User: The target is a phosphoribosyltransferase domain-containing protein from Actinomycetota.

Target sequence: MKSFENLRDAGEKLAALVKTEYSQTPDVILAVIPNGVPVALRVGRDLGVPVRGLPVFRTADGPVVFEVPPVAGLRVIVIDDGVETGAVARVVATQLIKGGPASLTLAVPVCPRQSLAELALHYDQIIAIDKPLVHRSLAWHYLDFDTIGETSAQQLLADQ

Starting binder: MTLADQLFNALKEYQRKSPNPYASPVYILPGVNSEEEARAAVERMSDESKRALLEIARERIAA

Modelled complex:
């Protein structure tokens, strides 16, 4: 049985878990574009917290966050559709920490246990629904892995 | 002018034009803590990655 029906279902379940595990009110949610956006918008709606897009550009030498948003003194939650290798989540943390957030939390539907140990060096807290021991593609955890493009993600953010 | 020079100059131009205090090579490039390290990191990037990032920088400068 798949953990999630689709990205909206993952967002719904993640919102419930964040309400339980996050002890304060977050100041902002940063959604990794594109597929973190549908997950993050549900969390932001349920918590009453603004969601901003975080564009991640994938290059041959790894991911790059070209525009680091202002995060100084803010309680930040980063949301994506899951962790696969951890490369995006790690680079995001590395770049965001330079901006001086008050705290940095990763919240994802799926985070493999091996990645949790590494990412814990970079995030103050990691919230994940599914923490598999066996590495699998993200699609394996979804009945319908209904990914979107950047244009659709930006439209969803504009419509929030 | 090398591709590396073109990229680094474009990142500096973007920094100059952007109101975002984090629009600098030091914040954009992972794993660097100074402008000198940022310059070295650009030199080490693959040409494919340099071209991709240069295109992004030029688009953001033009916007």
């Amino acid at each position: 049985m798949k953990s999630f029906e689709n990205l909206r279902d993952a967002g719904e379940k993640l919102a419930a878990l964040v309400k339980t595990e996050y002890s304060q009110t977050p100041d902002v949610i940063l959604a990794v574009i594109p597929n973190g956006v549908p997950v993050a918008l549900r969390v932001g709606r349920d918590l009453g917290v603004p969601v901003r897009g975080l564009p991640v550009f994938r290059t041959a030498d790894g991911p790059v966050v070209f525009e680091v948003p202002p995060v100084a003194g803010l309680r930040v939650i980063v949301i994506d559709d899951g962790v696969e290798t951890g490369a995006v989540a790690r680079v995001v943390a590395t770049q965001l920490i330079k901006g001086g957030p008050a705290s940095l939390t990763l919240a994802v539907p799926v985070c493999p246990r091996q990645s949790l140990a590494e990412l814990a060096l970079h995030y103050d807290q990691i919230i994940a629904i599914d923490k598999p021991l066996v590495h699998r593609s993200l699609a394996w955890h979804y009945l319908d892995f209904d990914t979107i493009g950047e244009t659709s993600a930006q439209q969803l953010l504009a419509d929030q | 002018m090398t591709l590396a020079d073109q990229l680094f100059n474009a990142l500096k131009e973007y920094q100059r034009k952007s109101p975002n205090p984090y629009a600098s090579p030091v914040y954009i490039l992972p794993g660097v803590n100074s402008e000198e390290e940022a310059r070295a990191a650009v030199e080490r990037m693959s040409d494919e990655s340099k071209r991709a990032l240069l295109e992004i920088a030029r688009e953001r400068i033009a916007a």

All structures and outcomes here are computed predictions, not measurements. What does I56Y in the binder do to binding?

Advisor: Nothing notable; predicted binding holds steady, so the starting design remains the current lead. That design has no reliable placement on the target. Y56, in the binder's third helix, rests against target F57 and F66, but these aromatic contacts alone bring no gain.

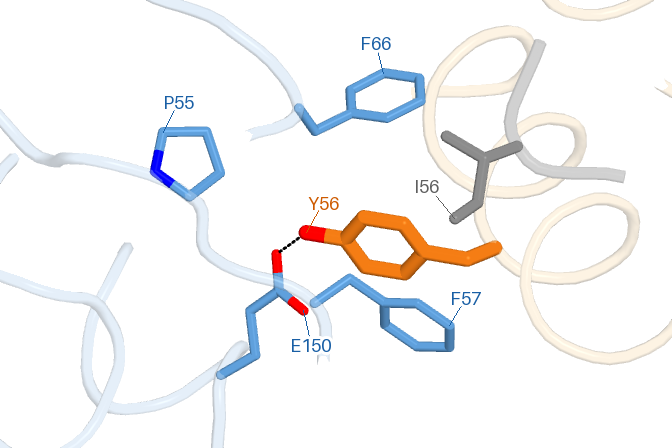
I56Y with target P55, F57, F66 and E150, showing the old side chain in gray, the new in orange and target residues in blue. Only one of the repeated predictions is pictured each time, with dashes for its possible hydrogen bonds; the text follows the consensus of the predictions, so the two can differ.

User: Is the P21G and A52S mutant worth pursuing?

Advisor: No, it is predicted to bind worse. Position 21 lies in a binder loop and 52 in the third helix. Neither design docks convincingly, so no contacts explain the difference.

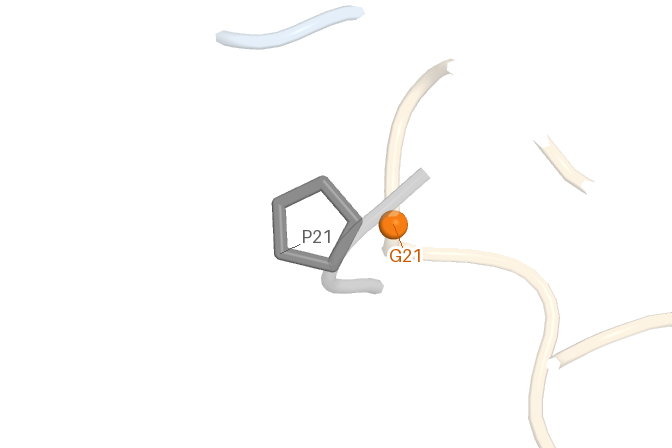
P21G, with no target residue near enough to draw.

User: Do L29F and I56Y together bring about stronger binding than the current lead's?

Advisor: Yes, stronger binding is predicted, and this mutant becomes the current lead. In the binder's loop, F29 lies against target V64, and its backbone hydrogen-bonds to target K98. Y56 meets target F57, F66 and E150, with a hydrogen bond to E150. Since I56Y alone makes no difference, L29F appears to matter, though it may need the tyrosine as a partner.

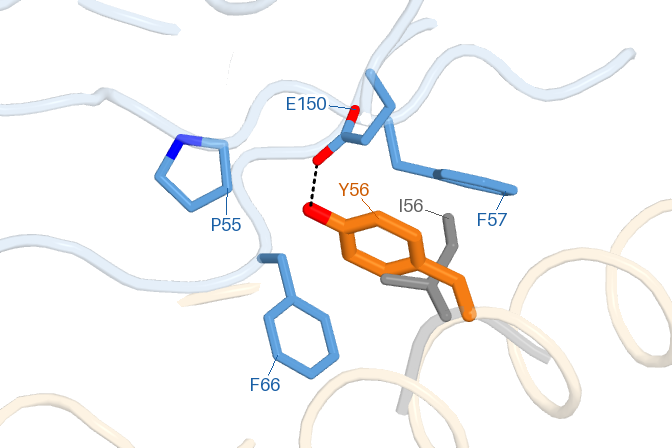
I56Y with target P55, F57, F66 and E150, the old binder overlaid on the new pose.

User: Does Y56P weaken or strengthen binding?

Advisor: It greatly weakens predicted binding. The tyrosine's contacts with target F57, F66 and E150 give way to an uncertain placement. Proline has neither an aromatic ring nor a hydroxyl, and it probably distorts the helix too.

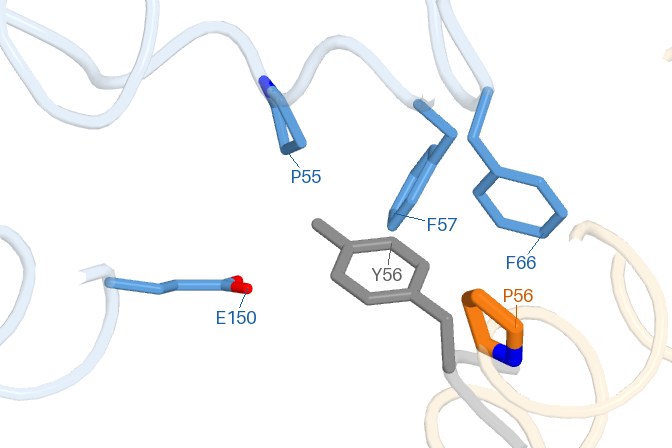
Y56P with target P55, F57, F66 and E150.

User: Is a mutant with F29L, V42I and Y56R expected to keep, gain or lose binding?

Advisor: It is expected to lose a great deal, and it has no dependable pose. V42, in the binder's second helix, has no stable target contact to give up. The likelier cause is removing the rings that meet target V64, F57 and F66, though the replacements cannot be separated.

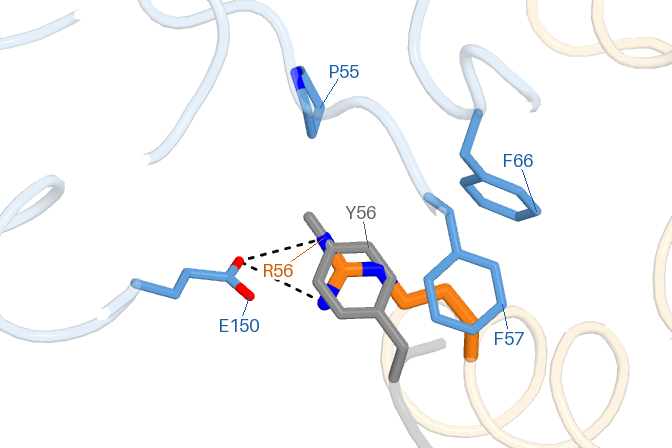
Y56R with target P55, F57, F66 and E150.

User: Do P21G and R60K leave the target bound more firmly?

Advisor: No, less firmly in the prediction. Binder position 21 makes no lasting contact either way. In the third helix, K60 touches target F66 as arginine does, but its salt bridge moves from target E67 to E150. Binder N20 also loses its hydrogen bond to the backbone of target V68. Which replacement is responsible is unclear.

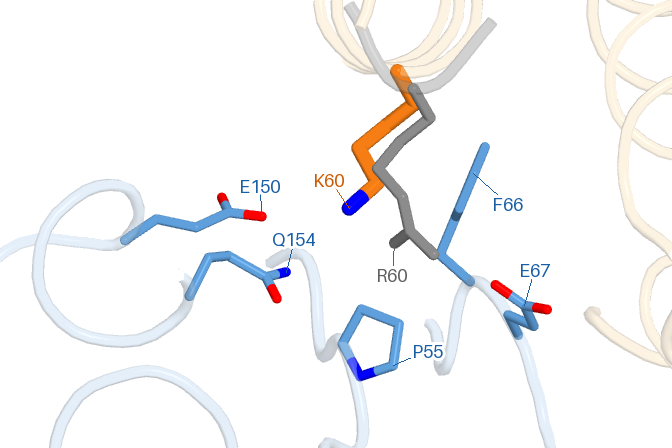
R60K with target P55, F66, E67, E150 and Q154.

User: What do N9D, A52S and R60K do to binding?

Advisor: They strengthen predicted binding, and all three enter the current lead. Position 9, in the binder's first helix, stays out of steady contact. S52 sits against target F57 as alanine does, and K60 again keeps target F66 while trading E67 for E150. Binder S49 gains a hydrogen bond to the backbone of target D61, which may seat the third helix better, but no single replacement can take the credit.

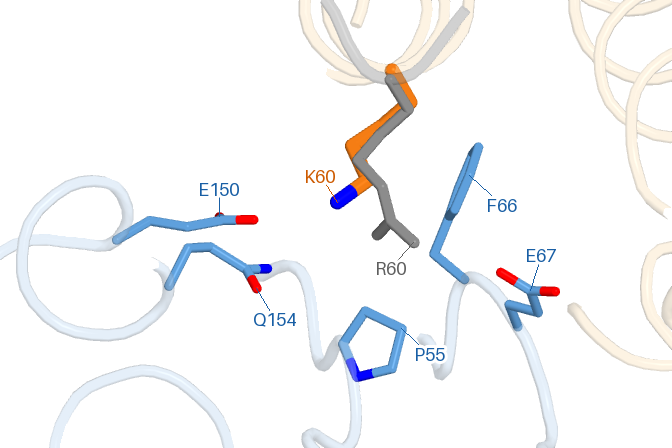
R60K among target P55, F66, E67, E150 and Q154.

User: Is the P25L and S52A mutant worth pursuing?

Advisor: No, it is predicted to bind far worse. The replaced sites reveal little: loop position 25 has no stable contact in either form, and 52 still touches target F57. However, binder S18 loses its hydrogen bond to target E67, and binder N20 and A23 stop packing against that glutamate, suggesting a shifted loop.

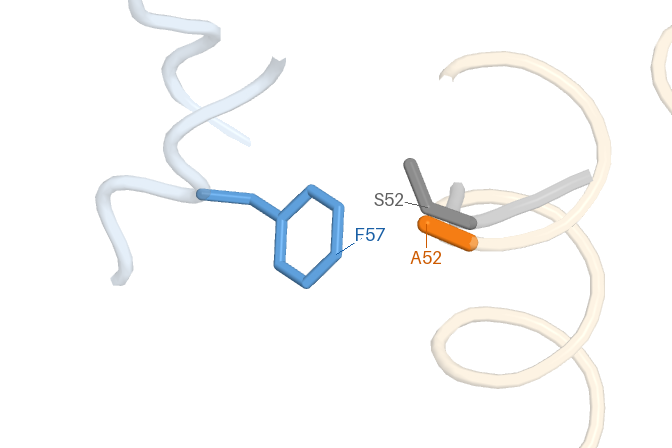
S52A with target F57.

User: Do S24G and Y27W bring about stronger binding?

Advisor: Yes, modelled binding is stronger, making this the current lead. Loop position 24 has no steady contact before or after. Like the tyrosine, W27 leans on target K98 and hydrogen-bonds through its backbone to target Q95. These unchanged contacts don't explain the gain; glycine may ease a turn, or the larger ring may cover more surface.

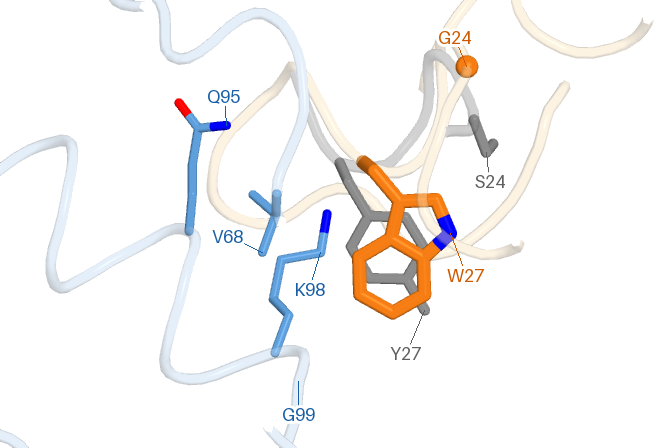
Y27W and S24G with target V68, Q95, K98 and G99.

User: Do N20H, E48Q and K60E weaken or strengthen binding?

Advisor: They sharply weaken predicted binding. In the loop, H20 keeps the asparagine's contacts with target E67 but loses those with V68 and P70. In the third helix, Q48 only grazes target A60, where glutamate packs, and binder S49 stops packing against target D61. Binder E60 still touches target F66, but puts a negative charge beside E150 in place of a salt bridge. That repulsion plausibly contributes, and new backbone hydrogen bonds from binder Y22 and W27 do not compensate.

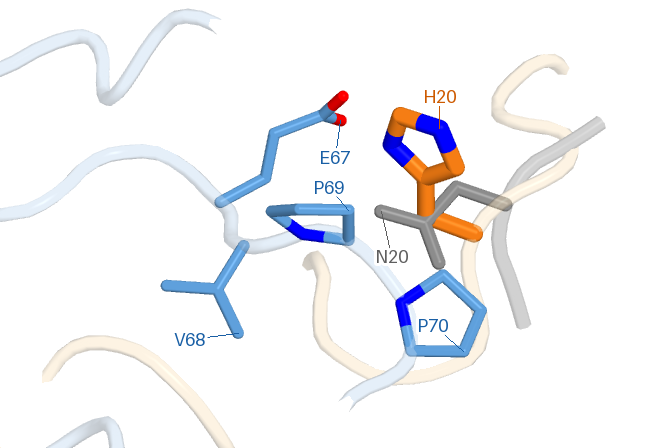
N20H with target E67, V68, P69 and P70.

User: Is N20A alone expected to keep, gain or lose binding?

Advisor: It is expected to lose binding. Asparagine hydrogen-bonds to target E67 and the V68 backbone and rests against E67 and P70, whereas alanine merely brushes V68. Binder Y22 gains contacts with target V68 and G99, but binder A23, F29 and S49 lose contacts. In this loop, the polar side chain seems to help position the binder.

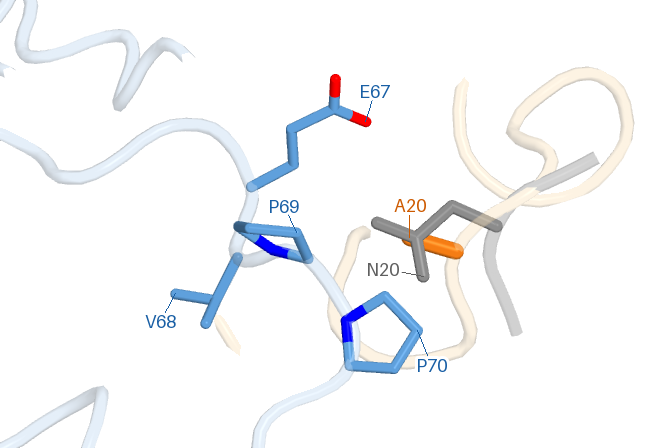
N20A with target E67, V68, P69 and P70.

User: Do N20M, W27D and K60M leave the target bound more firmly?

Advisor: No, much less firmly, by prediction. M20 lies along target E67, V68 and P69 without the asparagine's hydrogen bonds. D27 retains the backbone bond to target Q95 but no longer packs against K98. M60 keeps target F66 but, being uncharged, cannot form the salt bridge with E150. Nearby loop contacts also rearrange, and any of these changes could contribute.

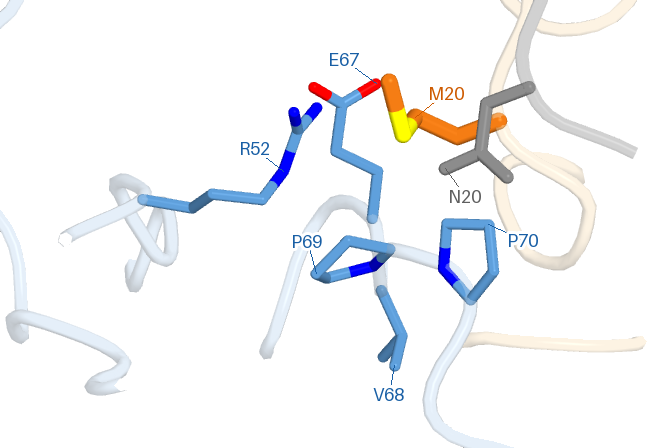
N20M with target R52, E67, V68, P69 and P70.

User: What do I28T, S46G and L53S do to binding?

Advisor: They weaken predicted binding severely, leaving no trustworthy pose. In the current lead, loop residue I28 covers target V64 and F66, while L53 in the third helix covers target F57 and F66. S46, just before that helix, hydrogen-bonds to target D61 through both backbone and side chain. Smaller polar residues probably suit the hydrophobic patch poorly, and glycine has no hydroxyl to offer the aspartate.

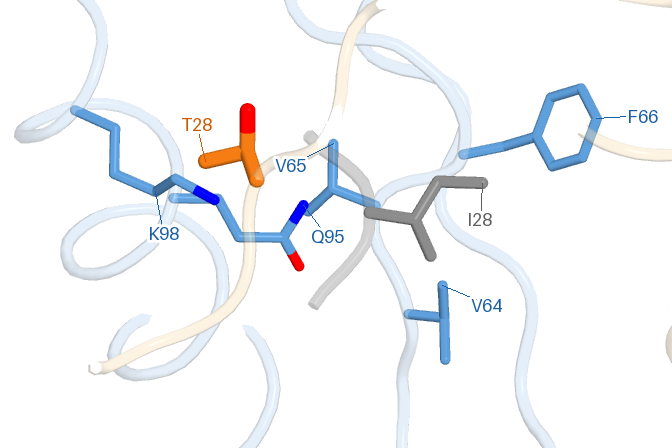
I28T with target V64, V65, F66, Q95 and K98, the mutant overlaid on the earlier design's pose.

User: Is the D5E and Y56L mutant worth pursuing?

Advisor: No, its predicted binding is far worse. Position 5, in the binder's first helix, has no regular contact either way. L56 still reaches target F57 and F66 but loses the tyrosine's packing and hydrogen bond with E150. Binder K60 also loses its salt bridge there, and binder S49 its packing against target T59. This suggests that hydrophobicity alone is insufficient at 56, although D5E may share the blame.

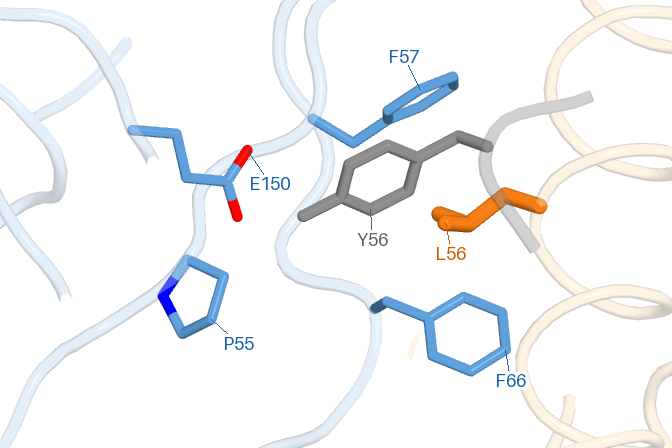
Y56L with target P55, F57, F66 and E150.

User: Do W27Q and P30S bring about stronger binding?

Advisor: No, computed binding weakens. Q27 touches target V68 instead of holding Q95 and K98 as tryptophan does. Further along the loop, P30 rests on target T94, whereas serine only skims T94, Q95 and K98. Together they appear to loosen the loop's fit against this target helix.

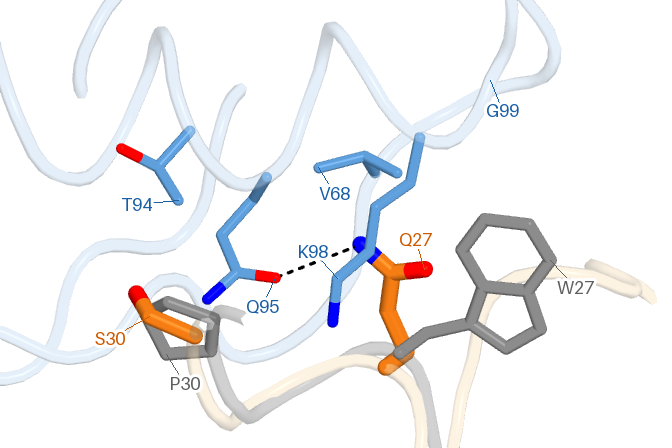
W27Q and P30S with target V68, T94, Q95, K98 and G99.

User: Does P21G alone weaken or strengthen binding?

Advisor: It strengthens predicted binding and joins the current lead. Proline has no steady contact, and glycine only brushes target E67 through P70, so the effect looks indirect. Binder Y22 gains a backbone-to-backbone hydrogen bond with target V68, and binder W27 a backbone bond to target K98, while binder N20 gives up its bonds to target E67 and V68. Glycine's flexibility may let the loop settle differently. The earlier mutants containing P21G fare worse, so its value probably depends on the surrounding sequence.

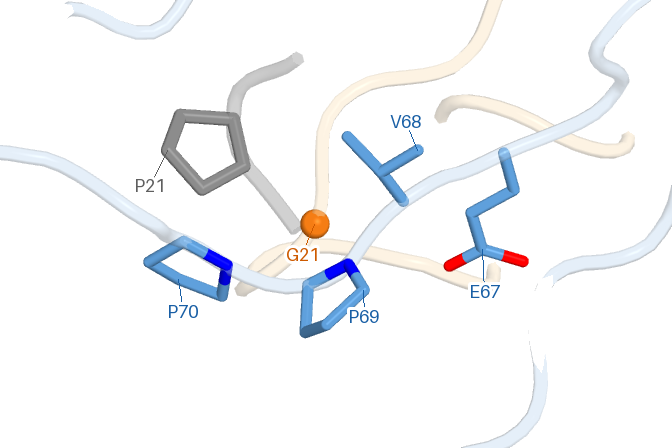
P21G with target E67, V68, P69 and P70, the old binder overlaid on the new pose.

User: Is a mutant with S49L and Y56L expected to keep, gain or lose binding?

Advisor: A large loss is expected, and the binder cannot be placed reliably. S49, in the third helix, nestles against target T59 and D61, hydrogen-bonding to both and to the backbone of A60 and D61. Leucine's bulkier, nonpolar side chain can make neither those bonds nor the one from Y56 to target E150, so both replacements may hurt.

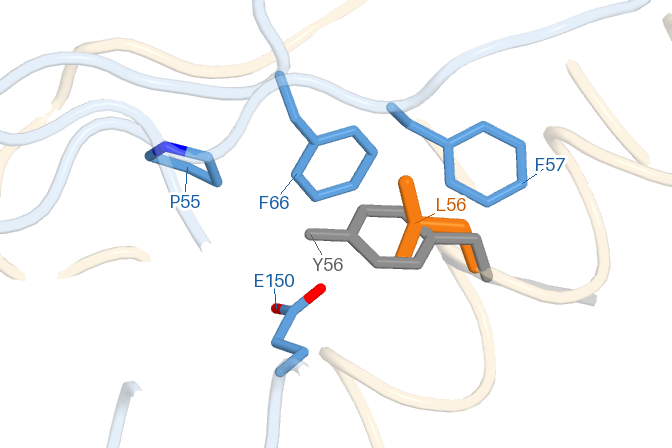
Y56L with target P55, F57, F66 and E150, the mutant overlaid on the earlier design's pose.

User: Do S49Y and Y56R leave the target bound more firmly?

Advisor: No, far less firmly in the model, again without a convincing pose. Tyrosine is probably too large for the serine's niche beside target T59, A60 and D61. Arginine at 56 could in principle pair with target E150, but it removes the aromatic ring from F57 and F66. Their separate effects are unknown.

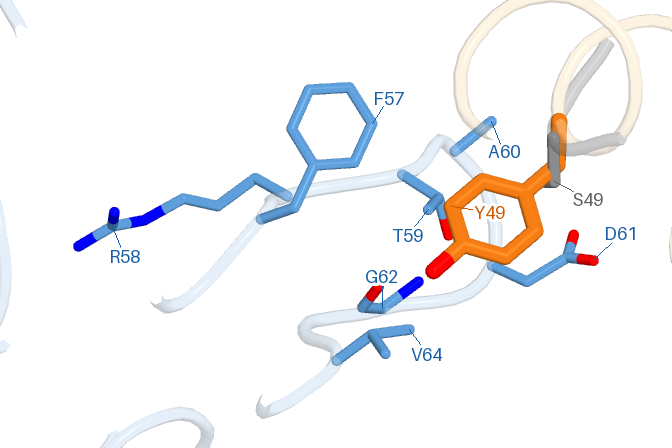
S49Y with target F57, R58, T59, A60, D61, G62 and V64, the mutant overlaid on the earlier design's pose.

User: Which design is best overall?

Advisor: The one carrying N9D, P21G, S24G, Y27W, L29F, A52S, I56Y and R60K. It is predicted to bind far better than the starting design, with a confidently modelled interface.

Final binder: MTLADQLFDALKEYQRKSPNGYAGPVWIFPGVNSEEEARAAVERMSDESKRSLLEYAREKIAA

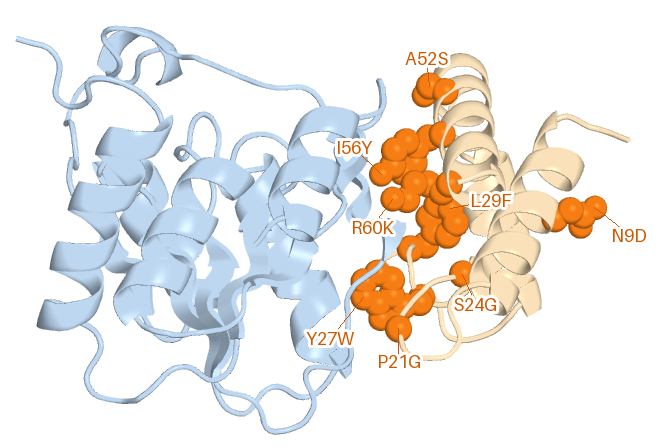
The whole final complex, with the target in pale blue, the binder in pale orange and side chains that differ from the start as orange spheres.

User: What does this target want from a binder?

Advisor: The predictions favor hydrophobic cover for target F57 and F66. Binder L53 and Y56 touch both rings, with L11, Y14, I28, S52 and A57 around them. Tyrosine seems to suit position 56 because it also hydrogen-bonds to target E150, which pairs with the positive charge of binder K60.

At the target's T59 to D61 loop, they favor small hydrogen-bonding side chains, as in binder S46 and S49. Target E67 takes hydrogen bonds from binder Y14 and S18.

In the binder's long loop, they favor glycine at 21, in a sequence that also has G24, and aromatic Y22 and W27, whose backbones bond to target V68, Q95 and K98. Binder F29 helps establish the pose alongside Y56, though it is not among the final design's main contacts.

The predictions argue against proline, leucine or arginine at binder position 56, bulk at 49, small polar residues at 28 and 53, and losing the ring at 27 or the positive charge at 60. Replacing N20 also fares poorly while P21 is present. Of these warnings, only Y56P and N20A rest on single replacements; the others are inferred from combinations.